User: The target is a DUF7079 domain-containing protein from Bacteroidota, possibly just one domain of it, and the binder is a nanobody.

Target sequence: MSKTLNIEERKPIWIALSNFYLDTELEEYTLKSIAKKIIESPYSLKKVKEINTYELFPVLHYNLLSGAGVWTGFDEDWLINSILNSLSKRNKLKTIFIKAYFQINKRMFTTYWEKLEQVYNTIKQDSKSS

Starting nanobody: QVQLQESGGGLVQAGGSLRLSCAASGNTHRILRFGWYRQAPGKEREFVAAINFFGYTGYADSVKGRFTISRDNAKNTVYLQMNSLKPEDTAVYYCASRGNKYWGQGTQVTVSS

The predicted pose of the binder on its target:
């Protein structure tokens, strides 16, 4: 039986990953902060990628359509509630469509995952060697 | 740094059509959003339309149903198809990207009656 979602464990990851959906370039300092939050979490990097695909992407891919055009960050309560609402309406058919739609658009994330993984692996190797 | 260059403006009679283009160059990987804005003489700049990387669009009420925004991600180019043009659409049209940090120099659209 699948494990019940632990929202308090998930919130830091949701907030960190939301940075991928801001229309700015993420600086190395920010990538290091995201990587540290992933390492401190109970989740593997593989699981974190799945969280982005199935939990953030369905909520945030509609963004940036107003005249403002610049986001300095998502409101945390709005973000968390939007993700929870999206998950509450999830079924197998929607999951299949989300996966297919994400694959068509995965190039949006390629550079950021590549950069994040390098930082993640460096931090993780340094902690093992020390 | 992103450089934006609009083209396709001109003079057209009311009821006519124009297609604007905006080509992005420079550091163009993962541009999440393009926006079109316009500014008529003596007026504040106003939002016209936006399109995100995923193909979703947003429009100002004044242009809904008449204007269509599209993008070609491979060419880093955004388009604005403007149909059923009215004299009120006369303005300099600008494109913007990277959270409206970068703007083109604009292209003039003039709609005569």
């Amino acid at each position: 039986m699948s494990k019940t979602l632990n929202i308090e464990e998930r919130k830091p990851i949701w907030i960190a990953l939301s940075n991928f959906y801001l229309d700015t370039e993420l600086e190395e300092y920010t990538l290091k902060s995201i990587a540290k939050k992933i390492i401190e979490s109970p989740y593997s990097l593989k699981k974190v990628k799945e969280i982005n695909t199935y939990e953030l992407f369905p909520v945030l891919h509609y963004n940036l359509l107003s005249g403002a055009g610049v986001w300095t960050g998502f409101d945390e309560d709005w973000l968390i509630n939007s993700i929870l609402n999206s998950l509450s309406k999830r079924n197998k058919l929607k999951t299949i469509f989300i996966k297919a739609y994400f694959q068509i658009n995965k190039r949006m994330f390629t550079t950021y995952w590549e950069k994040l993984e390098q930082v993640y692996n460096t931090i993780k190797q340094d902690s093992k060697s020390s | 740094q992103v450089q934006l260059q609009e083209s396709g403006g001109g003079l057209v009679q009311a009821g006519g059509s124009l297609r604007l283009s905006c080509a992005a160059s420079g550091n163009t990987h993962r541009i999440l959003r393009f926006g079109w804005y316009r500014q008529a003489p003596g007026k504040e700049r106003e939002f016209v339309a936006a399109i995100n990387f995923f193909g979703y669009t947003g429009y100002a009420d004044s242009v809904k149903g008449r204007f269509t925004i599209s993008r070609d991600n491979a060419k880093n180019t955004v388009y604005l198809q403007m149909n059923s043009l009215k004299p009120e659409d006369t303005a300099v049209y600008y494109c913007a990207s990277r959270g409206n940090k970068y703007w083109g120099q604009g292209t003039q659209v003039t709609v005569s009656s």

Where do they meet?

Model: The target's site combines two loops, Leu22 to Leu26 and Tyr62 to Trp71, with helical residues including Phe57, His61, Met108 and Tyr112. Numbering is sequential along each chain, with no antibody scheme. All structures and binding outcomes here are computed estimates, not measurements.

User: Each step modifies the incumbent, the best design so far. What does G99F do in CDR3, where Gly99's backbone hydrogen-bonds to the target's Asp23?

Model: Predicted binding is much weaker, and no reliable pose emerges. A ring probably crowds a spot where glycine lets the chains approach closely.

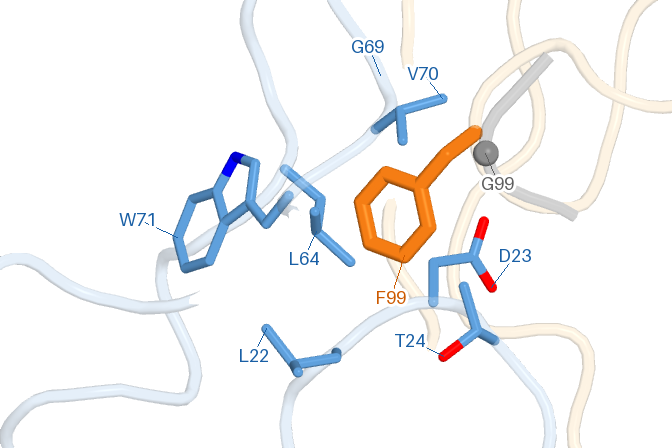
G99F overlaid on the incumbent's pose near Asp23 and Trp71, with the old side chain gray, the new one orange and target residues blue. Each close-up shows one of several predicted models, with close polar atoms joined by dashes; the description keeps to bonds found in a majority of the models.

User: His29 in CDR1 rests against the target's Thr111. What about H29Y?

Model: The swap is predicted to be harmful. Its placement is uncertain, though the larger ring may fit poorly in this arrangement of CDR1.

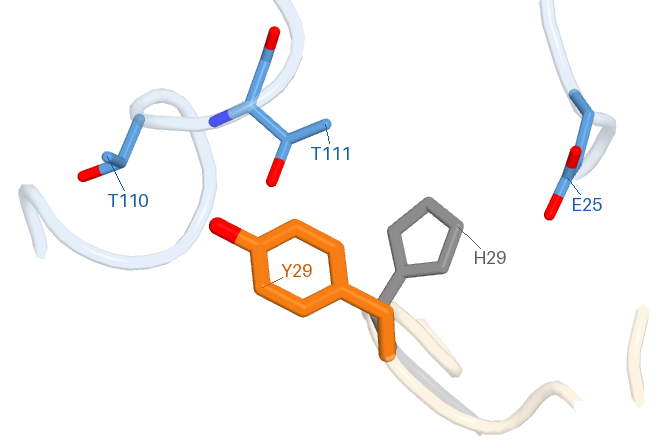
H29Y overlaid on the incumbent's pose near the target's Glu25 and Thr111.

User: Phe54 in CDR2 packs against the target's Phe57, His61, Asn105 and Met108, and its backbone bonds to Tyr101. How does F54H fare?

Model: The modelled interface deteriorates sharply, leaving no dependable pose. A smaller, polar ring likely suits this largely hydrophobic patch poorly.

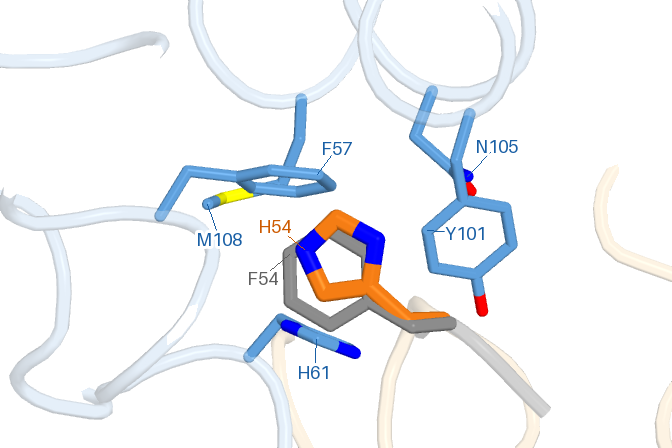
F54H overlaid on the incumbent's pose near the target's Phe57, His61 and Met108.

User: Gly58 in CDR2 only grazes the target's Leu65. What happens with G58P?

Model: Predicted binding is far weaker, with the binder's position unresolved. So faint a contact explains little, but proline may distort the backbone.

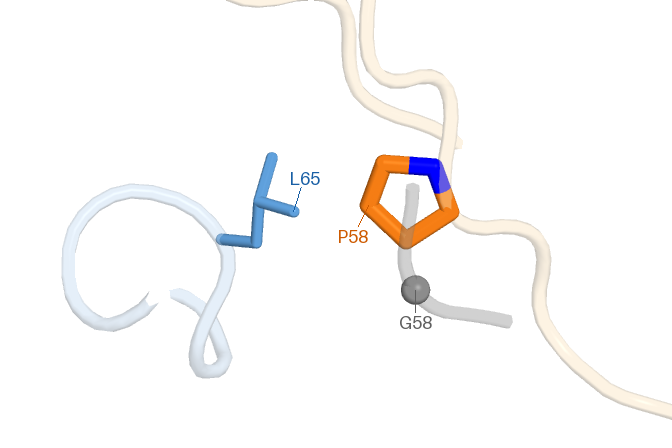
G58P beside the target's Leu65.

User: Back at Gly99, with its backbone bonds to the target's Asp23, what about G99S?

Model: Even serine is predicted to be very harmful, and gives no trustworthy pose. Together with phenylalanine, this suggests the position needs glycine's tiny size or backbone freedom.

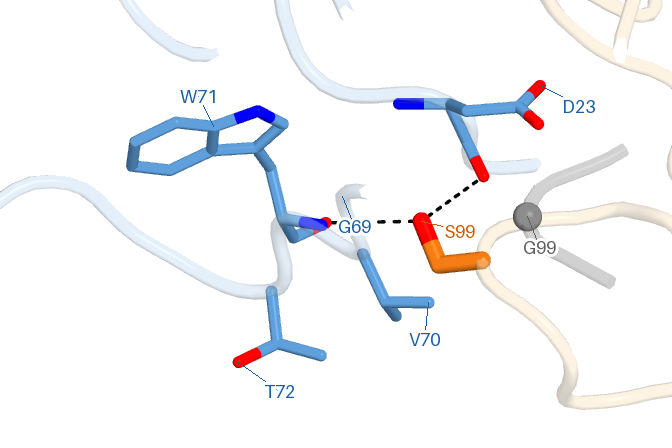
G99S near the target's Asp23, Val70 and Trp71.

User: Arg98 in CDR3 packs against and forms a salt bridge with the target's Glu25, while its backbone bonds to Asp23. What does R98K do?

Model: Predicted binding is weaker, and the pose is in doubt. Lysine keeps the charge, so arginine's reach and broad hydrogen-bonding tip may matter.

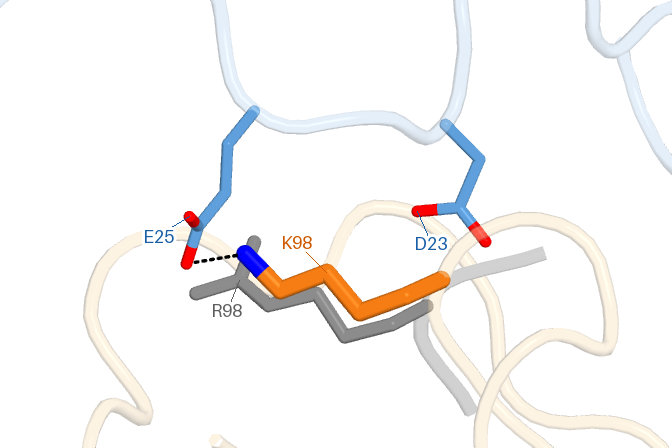
R98K near the target's Asp23 and Glu25.

User: Ala50 in CDR2 sits against the target's Leu65. And A50S?

Model: The modelled interface deteriorates greatly, without a convincing pose. Burying a hydroxyl against leucine is plausibly costly.

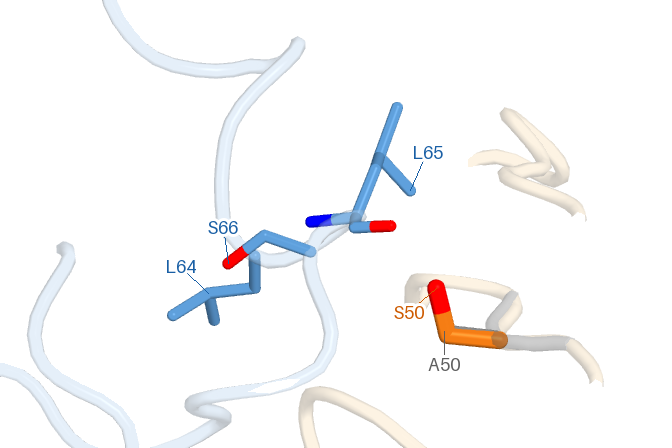
A50S overlaid on the incumbent's pose near the target's Leu64, Leu65 and Ser66.

User: What about F54I, replacing the ring that meets the target's Phe57, His61 and Met108?

Model: It is predicted to be harmful, and no clear pose results. Isoleucine is hydrophobic, but its branched shape probably cannot cover the same surface.

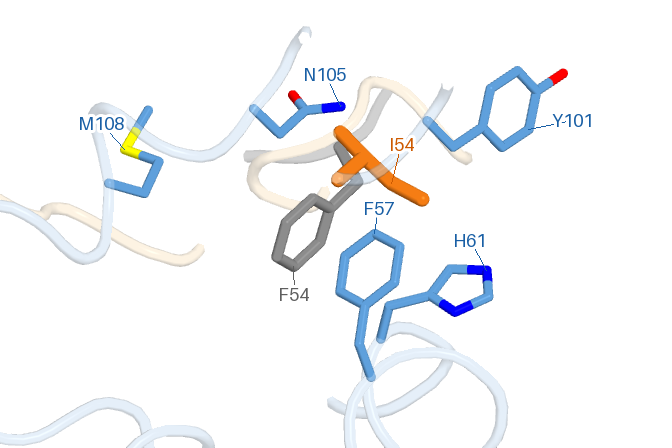
F54I near the target's Phe57, His61 and Met108.

User: How does G58F go, at the glycine that brushes the target's Leu65?

Model: Predicted binding is much weaker, with no settled placement. Given the proline result, glycine may be preserving either clearance or the shape of CDR2.

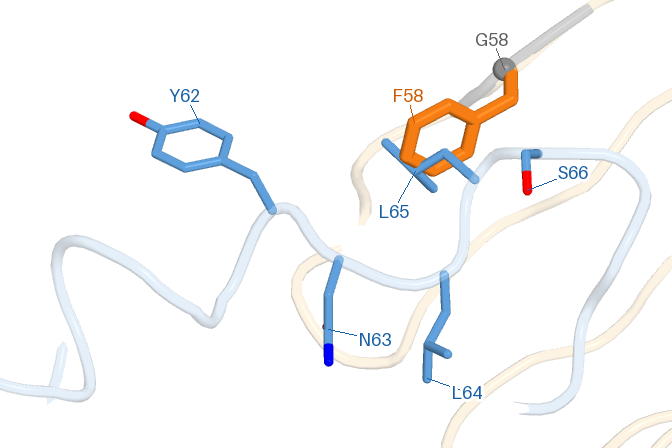
G58F overlaid on the incumbent's pose beside the target's Tyr62 to Ser66.

User: Tyr56 in CDR2 hydrogen-bonds to the target's His61 and packs against it, Tyr62, Leu65 and Tyr101. What follows from Y56S?

Model: The modelled interface deteriorates, and the pose is unreliable. Serine retains a hydroxyl but is presumably too short to bridge those residues.

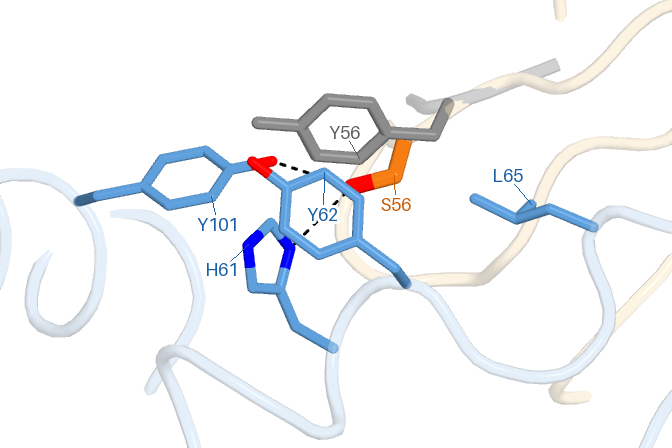
Y56S near the target's His61, Tyr62, Leu65 and Tyr101.

User: And F54M, again at the ring against the target's Phe57, His61 and Met108?

Model: Predicted binding is weaker, with an uncertain pose. Methionine and isoleucine both cost less than histidine, suggesting that hydrophobicity matters here and that a flat, nonpolar ring supplies it best.

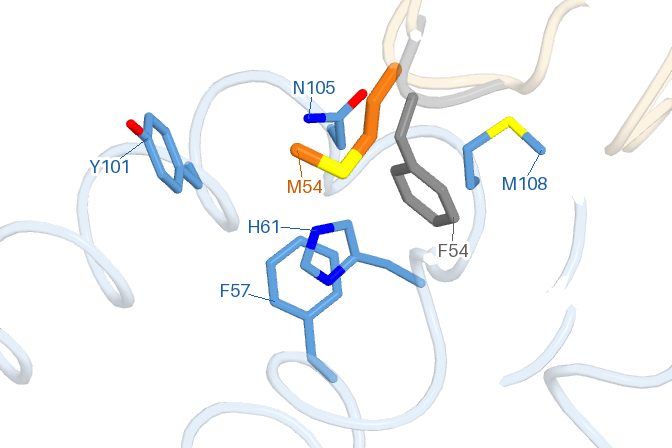
F54M near the target's Phe57, His61 and Met108.

User: Leu32 in CDR1 nestles among the target's Tyr21, Asp23, Leu64 and Met108, with a backbone bond to Asp23. What does L32Y do?

Model: It is predicted to be very harmful, and yields no credible pose. The pocket is probably too tight for an aromatic ring.

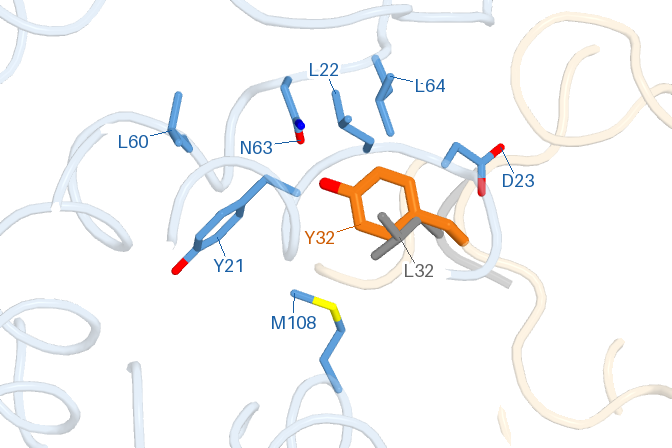
L32Y overlaid on the incumbent's pose near the target's Tyr21, Leu64 and Met108.

User: Arg30 in CDR1 hydrogen-bonds to the target backbone at Phe20, Leu22 and Thr24, and both bonds to and packs against Tyr112. What about R30P?

Model: The modelled interface improves greatly, making this the incumbent. Pro30 gives up those bonds and lies against the target's Met108. The binder's Phe53 gains contact with the target's Asn105 and Arg107, and its Arg98 with Thr24. Proline may brace CDR1 in a better-fitting shape while avoiding the cost of burying a charge.

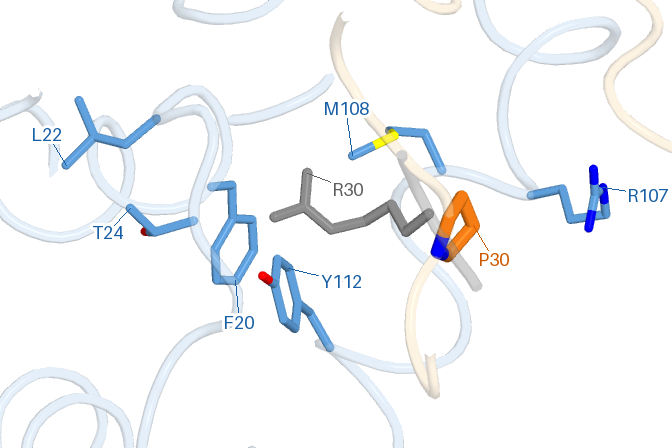
R30P near the target's Phe20, Leu22, Thr24, Met108 and Tyr112.

User: With Pro30 in place, Asn52 in CDR2 hydrogen-bonds to the target backbone at His61 and Asn63. How does N52D fare?

Model: Predicted binding is far weaker, and the binder cannot be placed reliably. Asparagine can donate hydrogen bonds to backbone carbonyls, whereas charged aspartate cannot, which may explain the loss.

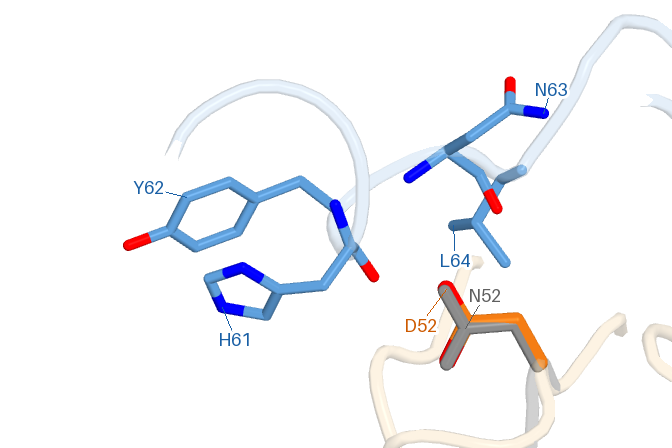
N52D overlaid on the incumbent's pose near the target's His61 and Asn63.

User: Leu32 now touches the target's Tyr21, Asp23 and Met108. What happens with L32W?

Model: The modelled interface deteriorates severely, with no firm pose. Like tyrosine, tryptophan likely overfills the pocket.

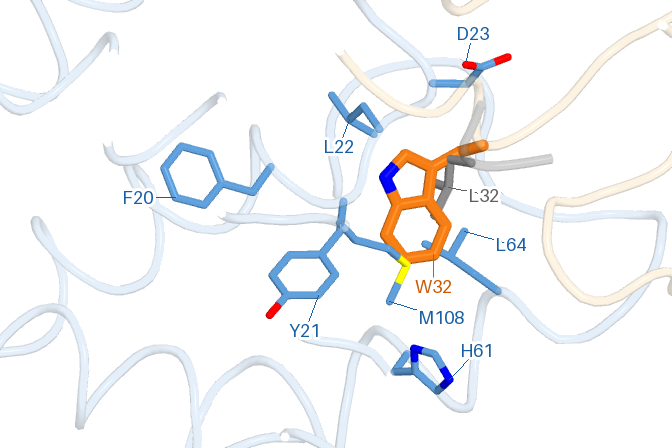
L32W near the target's Tyr21, Asp23 and Met108.

User: Beside Pro30, His29 packs against the target's Glu25, Met108 and Tyr112, and bonds to Met108's backbone. What does H29Y do here?

Model: This time it is predicted to be helpful, and the incumbent now carries both swaps. Tyr29 spreads across the target's Glu25, Leu26, Thr111, Tyr112 and Lys115. The binder's Thr28 gains a backbone bond to Glu25, while its Gly99 loses the bonds to Asp23. Since H29Y was unfavorable alongside Arg30, proline probably repositions the loop or frees room for the ring.

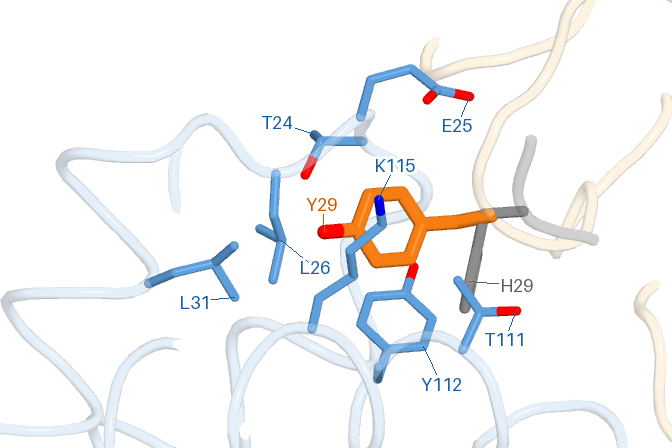
H29Y near the target's Glu25, Leu26, Thr111, Tyr112 and Lys115.

User: Ile31 in CDR1 makes only glancing contact with the target's Asp23. What about I31R?

Model: Predicted binding is much weaker despite the nearby acid, and the pose is unclear. The contacts don't explain this, though isoleucine may support the loop's own structure.

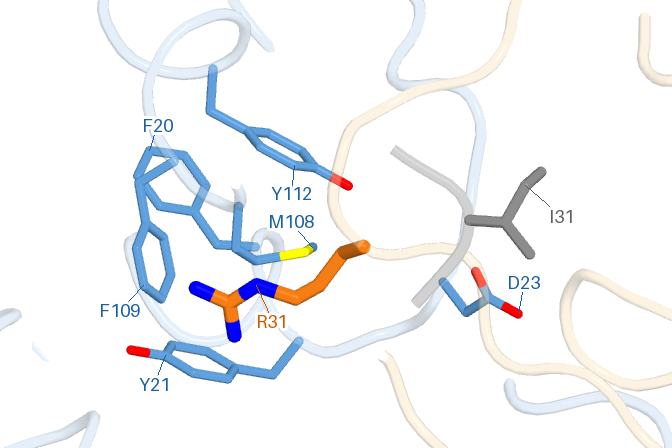
I31R overlaid on the incumbent's pose near the target's Tyr21, Asp23 and Met108.

User: Tyr29 covers the target's Glu25, Leu26, Thr111, Tyr112 and Lys115. What does Y29R do?

Model: It is predicted to be very harmful. Arg29 packs against the target's Leu26 and Tyr112 and bonds to the backbone at Phe20, Leu22 and Thr24, just as Arg30 once did. The binder's Thr28 gains a bond to Leu26's backbone, but its Tyr37 loses the bond to Gly67, and its Phe47 and Arg98 lose packing with Ser66 and Glu25, respectively. Reaching into this niche with arginine may pull the binder away from contacts elsewhere.

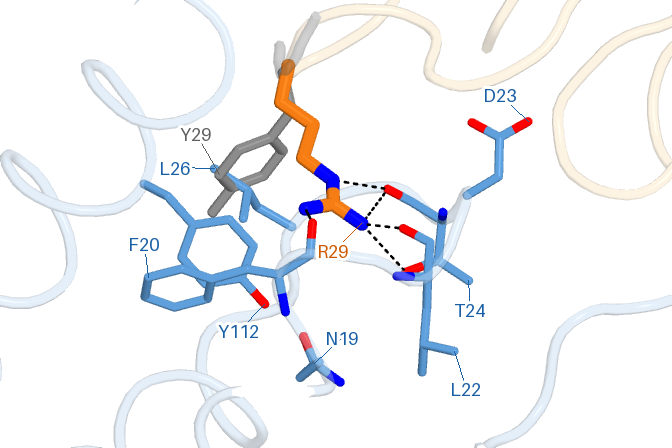
Y29R near the target's Phe20, Leu22, Thr24, Leu26 and Tyr112.

User: Which design is best overall?

Model: The one carrying R30P and H29Y. Its predicted binding is far stronger than the starting design's, although confidence in the modelled interface is only moderate.

Final nanobody: QVQLQESGGGLVQAGGSLRLSCAASGNTYPILRFGWYRQAPGKEREFVAAINFFGYTGYADSVKGRFTISRDNAKNTVYLQMNSLKPEDTAVYYCASRGNKYWGQGTQVTVSS

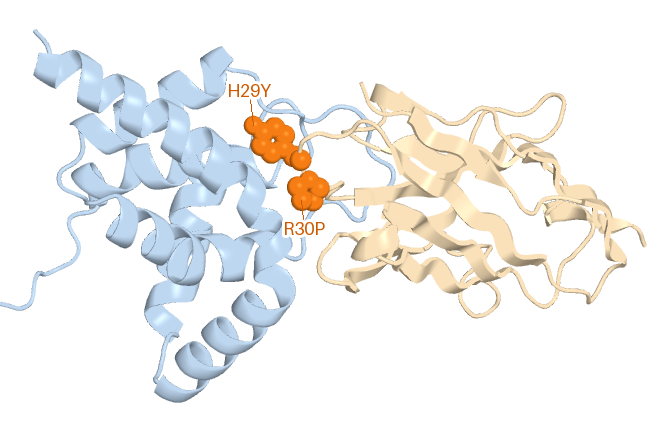
The whole final complex, with the target pale blue, the binder pale orange and the side chains changed by H29Y and R30P as orange spheres.

User: So what does this target want from a binder?

Model: In CDR1, the predictions favor proline at 30 against the target's Met108 and, given that proline, tyrosine at 29 across Leu26 and Tyr112. They also favor keeping the binder's Ile31, and its compact Leu32 between the target's Tyr21, Leu64 and Met108.

In CDR2, they favor Phe54 and Tyr56 around the target's His61, a small nonpolar Ala50 against Leu65, and a neutral hydrogen-bond donor, Asn52, facing the target backbone. In CDR3, they favor Arg98, which in the final model forms salt bridges with the target's Asp23 and Glu25. The binder's Arg33, Tyr37 and Phe47 hold the target's Leu64 to Gly67 stretch, but no swap tests them.

The predictions argue against replacing the binder's Gly58 or Gly99, putting aromatic bulk at 32, adding polarity at 50 or 54, placing an acid at 52, and using arginine at 29, 30 or 31, even where it offers extra hydrogen bonds.